# Design review: a minibinder against a Neptuniibacter hemerythrin family protein

The target was a hemerythrin family protein from Neptuniibacter.

Target sequence: MTITSELIWQDQQHQTLFQLIDEIKAEQVDLSTFTRLIDYAEHHFSLEELYMQQLNYPDYEAHFQAHNKFRNELLKMLDGHQEYTPELREMLASFLSEWLKRHIFGVDKRLEAYILASERK

Starting binder sequence: SKSVLINQMLVSLLKVEIFRTLKPSEEERKFYIEELEKIEKLIEKNDDESLKKARKLIQKLIKKVKEKQ

Predicted structure:
Amino acid sequence: MTITSELIWQDQQHQTLFQLIDEIKAEQVDLSTFTRLIDYAEHHFSLEELYMQQLNYPDYEAHFQAHNKFRNELLKMLDGHQEYTPELREMLASFLSEWLKRHIFGVDKRLEAYILASERK
Amino acid sequence: SKSVLINQMLVSLLKVEIFRTLKPSEEERKFYIEELEKIEKLIEKNDDESLKKARKLIQKLIKKVKEKQ
Repeated sequence: MTITSELIWQDQQHQTLFQLIDEIKAEQVDLSTFTRLIDYAEHHFSLEELYMQQLNYPDYEAHFQAHNKFRNELLKMLDGHQEYTPELREMLASFLSEWLKRHIFGVDKRLEAYILASERK
Repeated sequence: SKSVLINQMLVSLLKVEIFRTLKPSEEERKFYIEELEKIEKLIEKNDDESLKKARKLIQKLIKKVKEKQ
């Protein structure tokens, strides 16, 4: 298991998101799995947004817009489909996996560094 | 069954967008809560006509939310 952040809460949340994404790859997806993933992703984003606001994070707008783009793309993908099919499941799993990797190893790394510097002061 | 799943996922995402991103006023919150309750009751009823109505209301909310962004 590769650590994604020195912030224990952030790394734990990233690991939980990866676990939930692996669960949605199953053929017999349960609504509770998607609800848990969506709720947990929002919990994760909200905590990051809170830190960014409280610390007056210089890159707040770019990071917040990345979260909004994720929300909008997922909504658009689901709105474009009448039924949950195996094809949609694969599209969702691929999108979520790729997006999360880019987010964790991109903008989340910059936020991590800023929070750690602020906490050590 | 699978139409129910899509509708429920859409509702979950709309709740997040409305209440976490748009940060509506108290009047707007009341409107969104009432509409979402309507949609959830239709989904719970789970017949074909109710699910079609739920999807139409979901699509109206998506449009309204996009207009606010």

All structures, and the effect of every replacement, were inferred from computational predictions rather than measured.

## The middle and N-terminal end of helix 1

Engineered into the starting binder, Leu13Lys was predicted to loosen binding greatly. Leu13, midway along helix 1, had rested against the target's Leu74 and Leu75, and with lysine the binder could not be placed reliably. Burying a charge against those leucines was the likely cost.

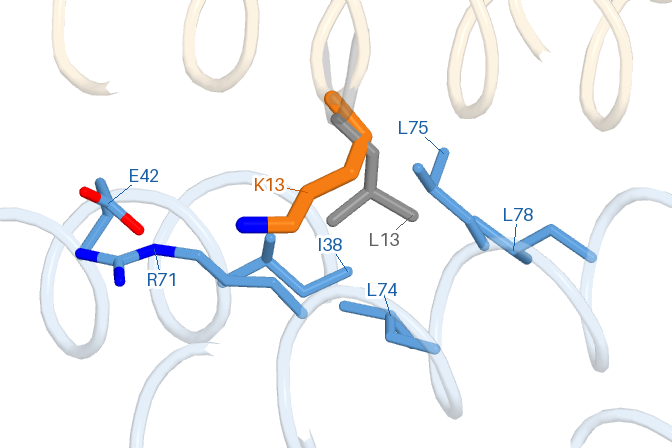
Leu13Lys, with the old side chain in gray, the new one in orange and target residues, including Leu74 and Leu75, in blue. These views use one predicted model apiece and draw its polar contacts as dashes; the discussion ignores those that don't recur across predictions.

Per the model, Lys2Asn probably enhanced recognition of the target by a wide margin. Lys2 had touched the target's Tyr84. Asparagine kept that contact and added Leu31, while the binder's Leu13 gained the target's Arg71. A short, neutral side chain may have suited this largely nonpolar spot better than a long, charged one. This candidate became the best design so far.

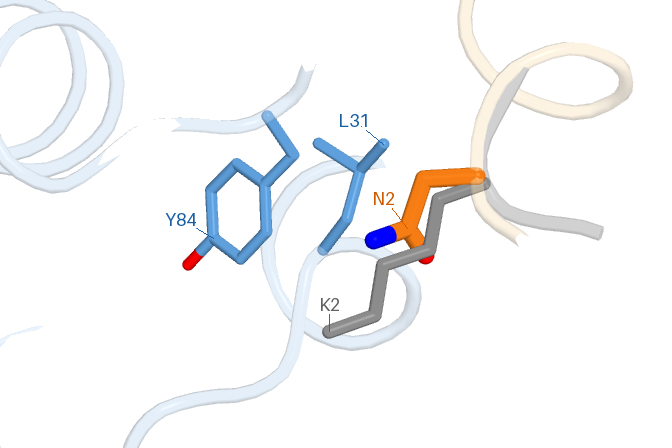
Lys2Asn beside target Leu31 and Tyr84, with the old binder laid onto the new pose.

## Helix 3 and the binding face of helix 1

Were the binder to take on Arg55Asn/Ile62Tyr, the expected result would be essentially no change in binding. On helix 3, Arg55 had hydrogen bonded to the target backbone at Leu78, Asp79 and His81. Asparagine kept the His81 bond and touched Gln82, while tyrosine covered the target's Leu75 and Asp79 as isoleucine had. The pair was not carried forward.

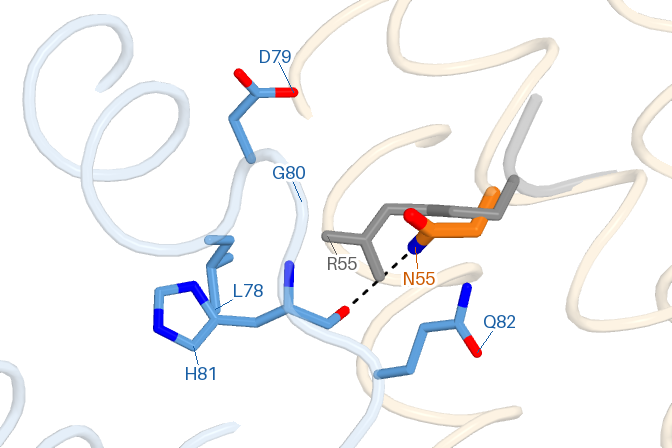
Arg55Asn beside the target stretch from Leu78 to Gln82.

For Leu13Gln/Glu17Gln, the predicted binding verdict was unfavorable. Gln13 retained the target's Leu74 but lost Arg71 and Leu75, while Gln17 turned a marginal contact with the target's Asn72 into a hydrogen bond. Lost nonpolar packing plausibly outweighed that gain, although the replacements were not tested separately.

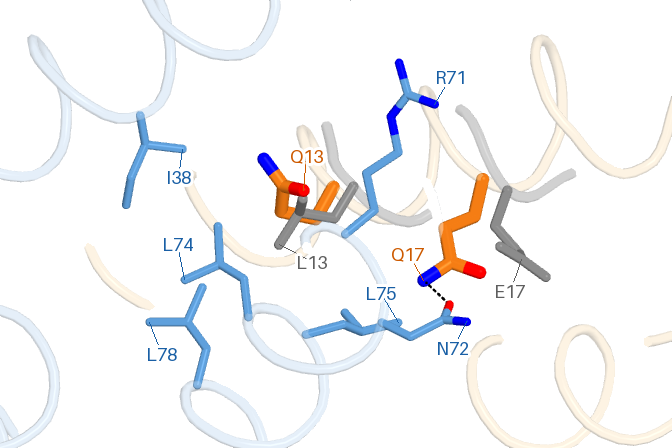
Leu13Gln/Glu17Gln near target Arg71, Asn72, Leu74 and Leu75.

Introduced into the best design so far, Ser12Phe preserved modelled binding. Serine had no consistent partner, whereas the ring lay against the target's Asp39 and Glu42. Acidic side chains probably offered it little reward, and the binder's Leu13 also lost the target's Arg71. Serine stayed.

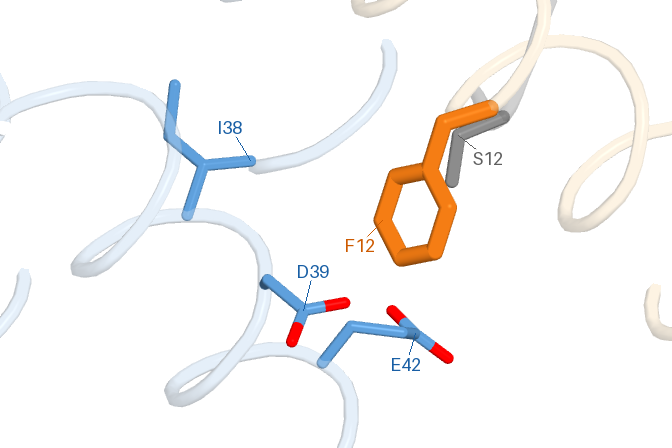
Ser12Phe with target Ile38, Asp39 and Glu42.

According to the model, Leu10Gln probably impaired recognition. Leucine had contacted the target's Leu78 and Asp79, but glutamine kept only Leu78, and the binder's Arg55 lost its bond to the target's His81 backbone. A polar amide seemed a poorer partner for Leu78.

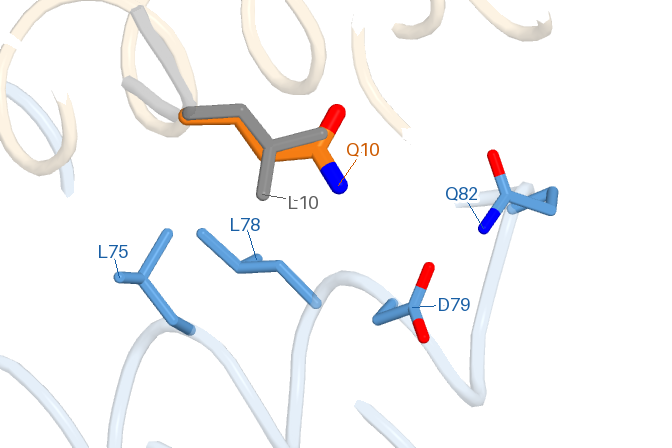
Leu10Gln with target Leu75, Leu78, Asp79 and Gln82.

Had the binder taken on Leu10Gly, the computed result would have been a large loss of binding. No trustworthy bound arrangement emerged. Glycine removed the side chain that had met the target's Leu78 and Asp79, and its flexibility may also have destabilized helix 1.

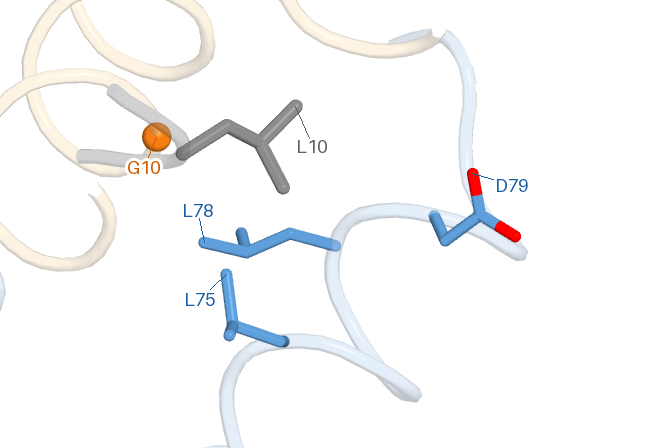
Leu10Gly with target Leu75, Leu78 and Asp79.

Looking at Asn2Phe/Arg55His, the modelled binding verdict was strongly unfavorable. Phenylalanine touched the target's Leu31 and Tyr84, as asparagine had. Histidine lay against the target's Asp79 and Gln82, but of arginine's backbone hydrogen bonds it kept only that to Asp79. Either ring could have been responsible.

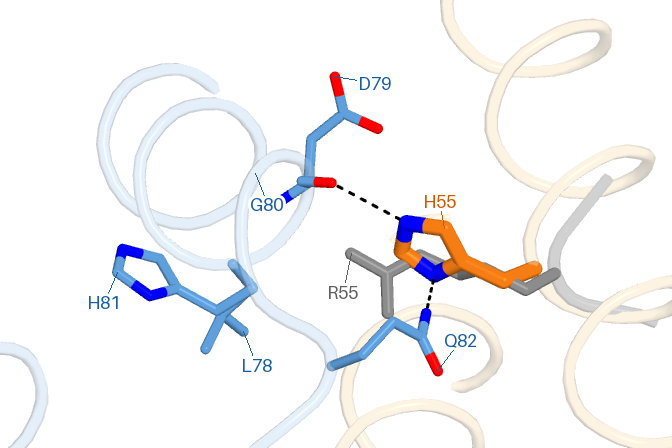
Arg55His beside target Leu78, Asp79, Gly80, His81 and Gln82.

## The C-terminal half of helix 1

Built into the best design so far, Arg20Leu was predicted to weaken binding sharply. Despite lying near the target's like-charged Arg71, Arg20 had formed salt bridges with Glu42 and Glu49 and a hydrogen bond to Ser46. Leucine merely grazed Ser46, suggesting that this acidic patch needed a charged, hydrogen-bonding partner.

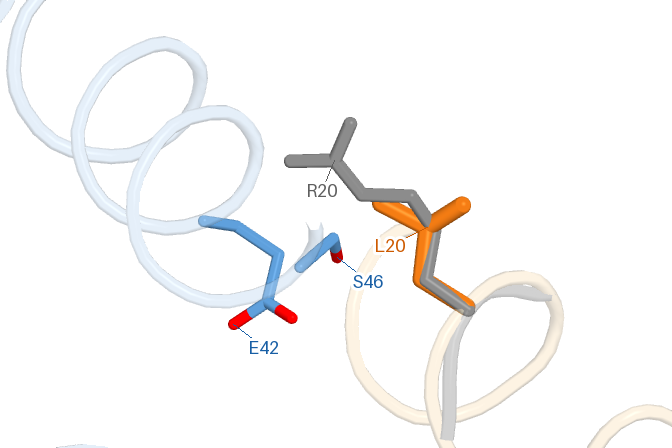
Arg20Leu near target Glu42 and Ser46, with the old binder superimposed on the new pose.

Per the model, Val16Phe probably hindered recognition of the target. Both side chains sat against the target's Glu42 and Arg71, so the contacts did not explain the decline. The ring may simply have been too bulky.

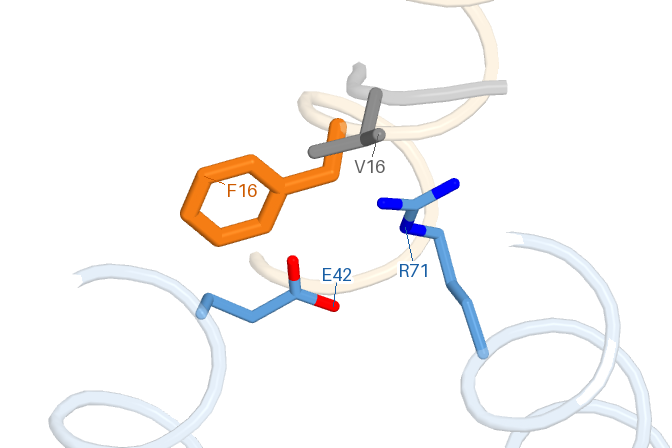
Val16Phe with target Glu42 and Arg71.

Were the binder to adopt Leu10Gln/Thr21Val, a loss of binding would be expected. Thr21 had only brushed the target's Phe64 and Asn68, and valine settled against Phe64. Gln10 again lost the target's Asp79, and the binder's Arg55 again lost its His81 bond. Leu10Gln had already done harm alone, and valine did not rescue it.

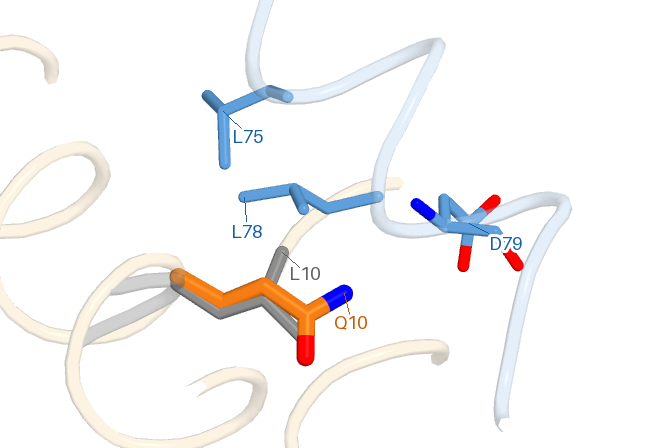
Leu10Gln in the paired candidate, with target Leu75, Leu78 and Asp79.

On Leu13Lys/Arg20Tyr, the computed binding verdict was heavily unfavorable. The complex was too uncertain for new contacts to be read. The pair put a charge where leucine had met the target's Leu74 and Leu75 and removed the charge that had paired with Glu42 and Glu49. Lysine alone had been very damaging earlier, so tyrosine's share remained unknown.

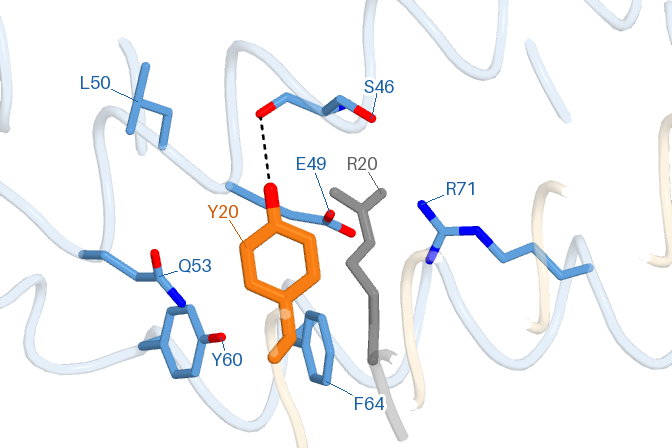
Arg20Tyr among target residues including Ser46, Glu49, Phe64 and Arg71.

## The target surface from Leu75 to Gln82

Engineered into the best design so far, Gln59Leu loosened predicted binding. This helix 3 glutamine had skimmed the target's Asp79 and Gln82, and leucine stayed in faint contact with Asp79 alone. The binder's Leu10 also lost Asp79, but these small changes did not clearly explain the result.

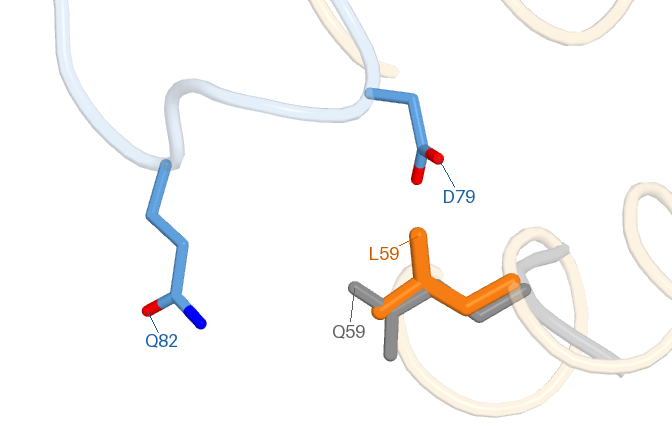
Gln59Leu with target Asp79 and Gln82.

By the model's account, Arg55Leu probably impaired recognition. Leucine leaned on the target's Gln82 but could not replace arginine's hydrogen bonds to the Leu78, Asp79 and His81 backbone. Carbonyls are often exposed where a helix ends, which may be why a hydrogen-bond donor suited this site.

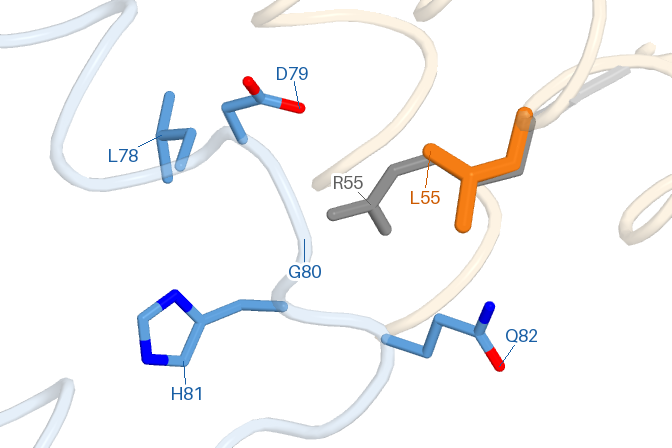
Arg55Leu beside target residues Leu78 through Gln82.

Had the binder adopted Leu14Phe, the predicted result would have been a steep loss of binding. On helix 1, Leu14 had lightly touched the target's Leu75, and phenylalanine found no stable partner. So small a contact change did not account for the drop, though the ring might have disturbed the binder's own packing.

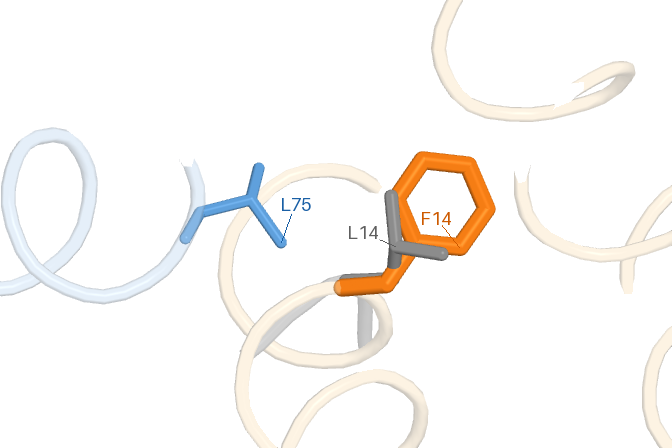
Leu14Phe with target Leu75.

## The target loop around Tyr84

Looking at Ile6Leu/Gln8Gly, the predicted binding verdict was favorable. Ile6 had touched the target's Leu31 and Glu83, whereas leucine nestled among Leu78, His81, Gln82, Glu83 and Leu88. Gln8 had lacked a steady partner, and glycine only grazed the target's Leu31. The binder shifted, bringing its Asn2 into a backbone-to-backbone hydrogen bond with the target's Tyr84, its Leu5 onto Tyr84 and its Met9 onto Phe34. Leucine's shape may have fitted the loop better, but neither replacement was isolated. Both were carried forward.

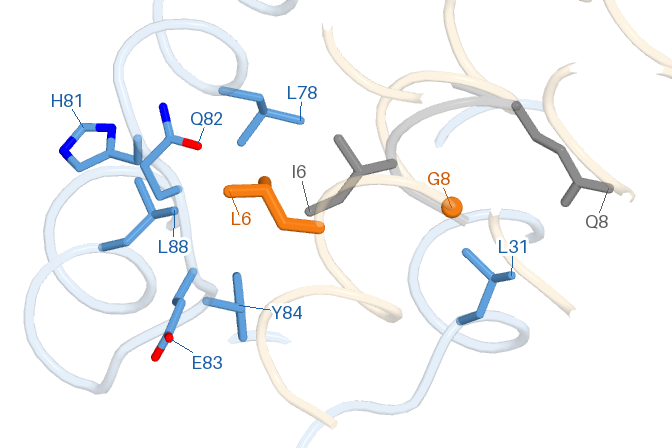
Ile6Leu/Gln8Gly with target Leu31, Leu78, Leu88 and the loop from His81 to Tyr84.

Introduced into this new best design so far, the reversion Asn2Lys greatly loosened modelled binding. Lysine touched the target's Leu31 and Tyr84, but the backbone hydrogen bond disappeared. The binder moved again, and its Leu6 lost the target's Leu78 and His81. Since the missing bond joined main-chain atoms, asparagine probably helped indirectly, by letting the helix tip sit close to the loop.

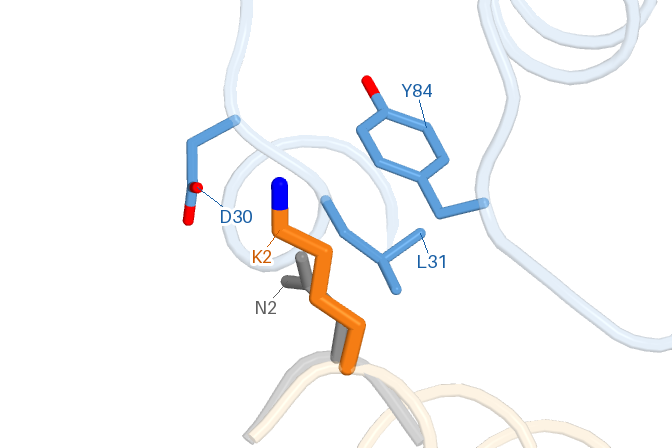
Asn2Lys near target Asp30, Leu31 and Tyr84, with the old binder laid onto the new pose.

## The flanks of the central leucine patch

Per the model, Glu17Met probably enhanced recognition of the target. Glutamate had lain against the target's Arg71, and methionine kept that contact while also reaching Leu75. Its flexible, nonpolar chain plausibly extended the hydrophobic surface beside the binder's Leu13. The replacement was kept.

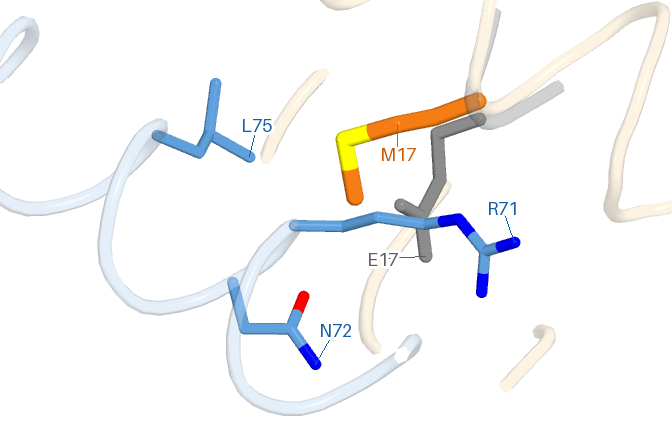
Glu17Met with target Arg71, Asn72 and Leu75.

Were the binder to take on Ser12Asn/Gln69His, the expected result would be weaker binding. By now Ser12 was hydrogen bonded to the target's Thr35, and the binder's terminal Gln69 to the target's Asn72. Asparagine only brushed the target's Asp39, and histidine made no lasting contact. Either lost bond could have mattered, and the pair was dropped.

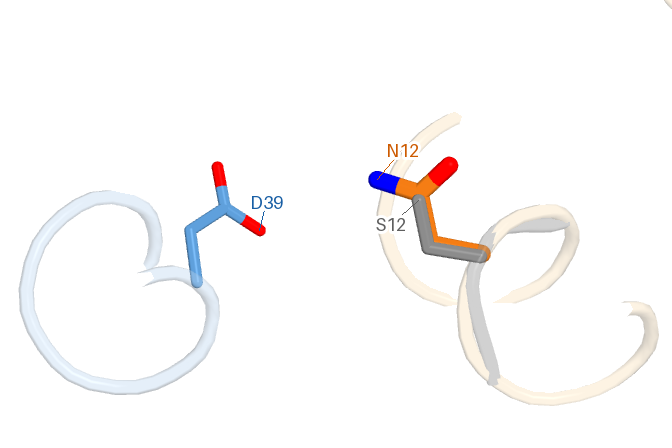
Ser12Asn near target Asp39, with the old binder superimposed on the new pose.

## The whole interface

The best design overall carried Lys2Asn/Ile6Leu/Gln8Gly/Glu17Met. It was predicted to bind far better than the starting design, and its interface was modelled with confidence.

Final binder sequence: SNSVLLNGMLVSLLKVMIFRTLKPSEEERKFYIEELEKIEKLIEKNDDESLKKARKLIQKLIKKVKEKQ

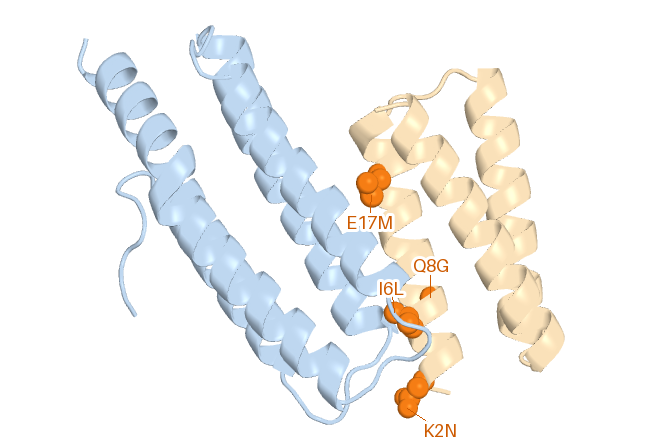
The final complex, with the target in pale blue, the binder in pale orange and the side chains that differ from the start as orange spheres.

The predictions favored an aliphatic face on helix 1. The binder's Met9, Leu10, Leu13, Leu14 and Met17 together covered the target's Leu74, Leu75 and Leu78, with Val16 alongside on Ile38 and Glu42. At the helix tip, they favored a small, neutral Asn2 against the target's Tyr84, supported by the binder's Leu5 and by Leu6, which was tested only together with Gly8.

Around that core, the predictions favored polar side chains. The binder's Arg55 bonded to the target's Asp79 and the His81 backbone, and its Gln59 to Asp79. Ser12 and Gln69, judged only as a pair, bonded to the target's Thr35 and Asn72. Arg20 was strongly preferred to leucine beside the target's Glu42 and Glu49, although it was not among the final design's contacts.

The predictions argued against lysine at binder positions 2 and 13, glutamine or glycine at 10, phenylalanine at 14 and 16, and leucine at 20, 55 and 59. Overall, they favored aliphatic side chains of moderate size over the target's leucines, with hydrogen-bond donors facing its acidic residues and exposed backbone.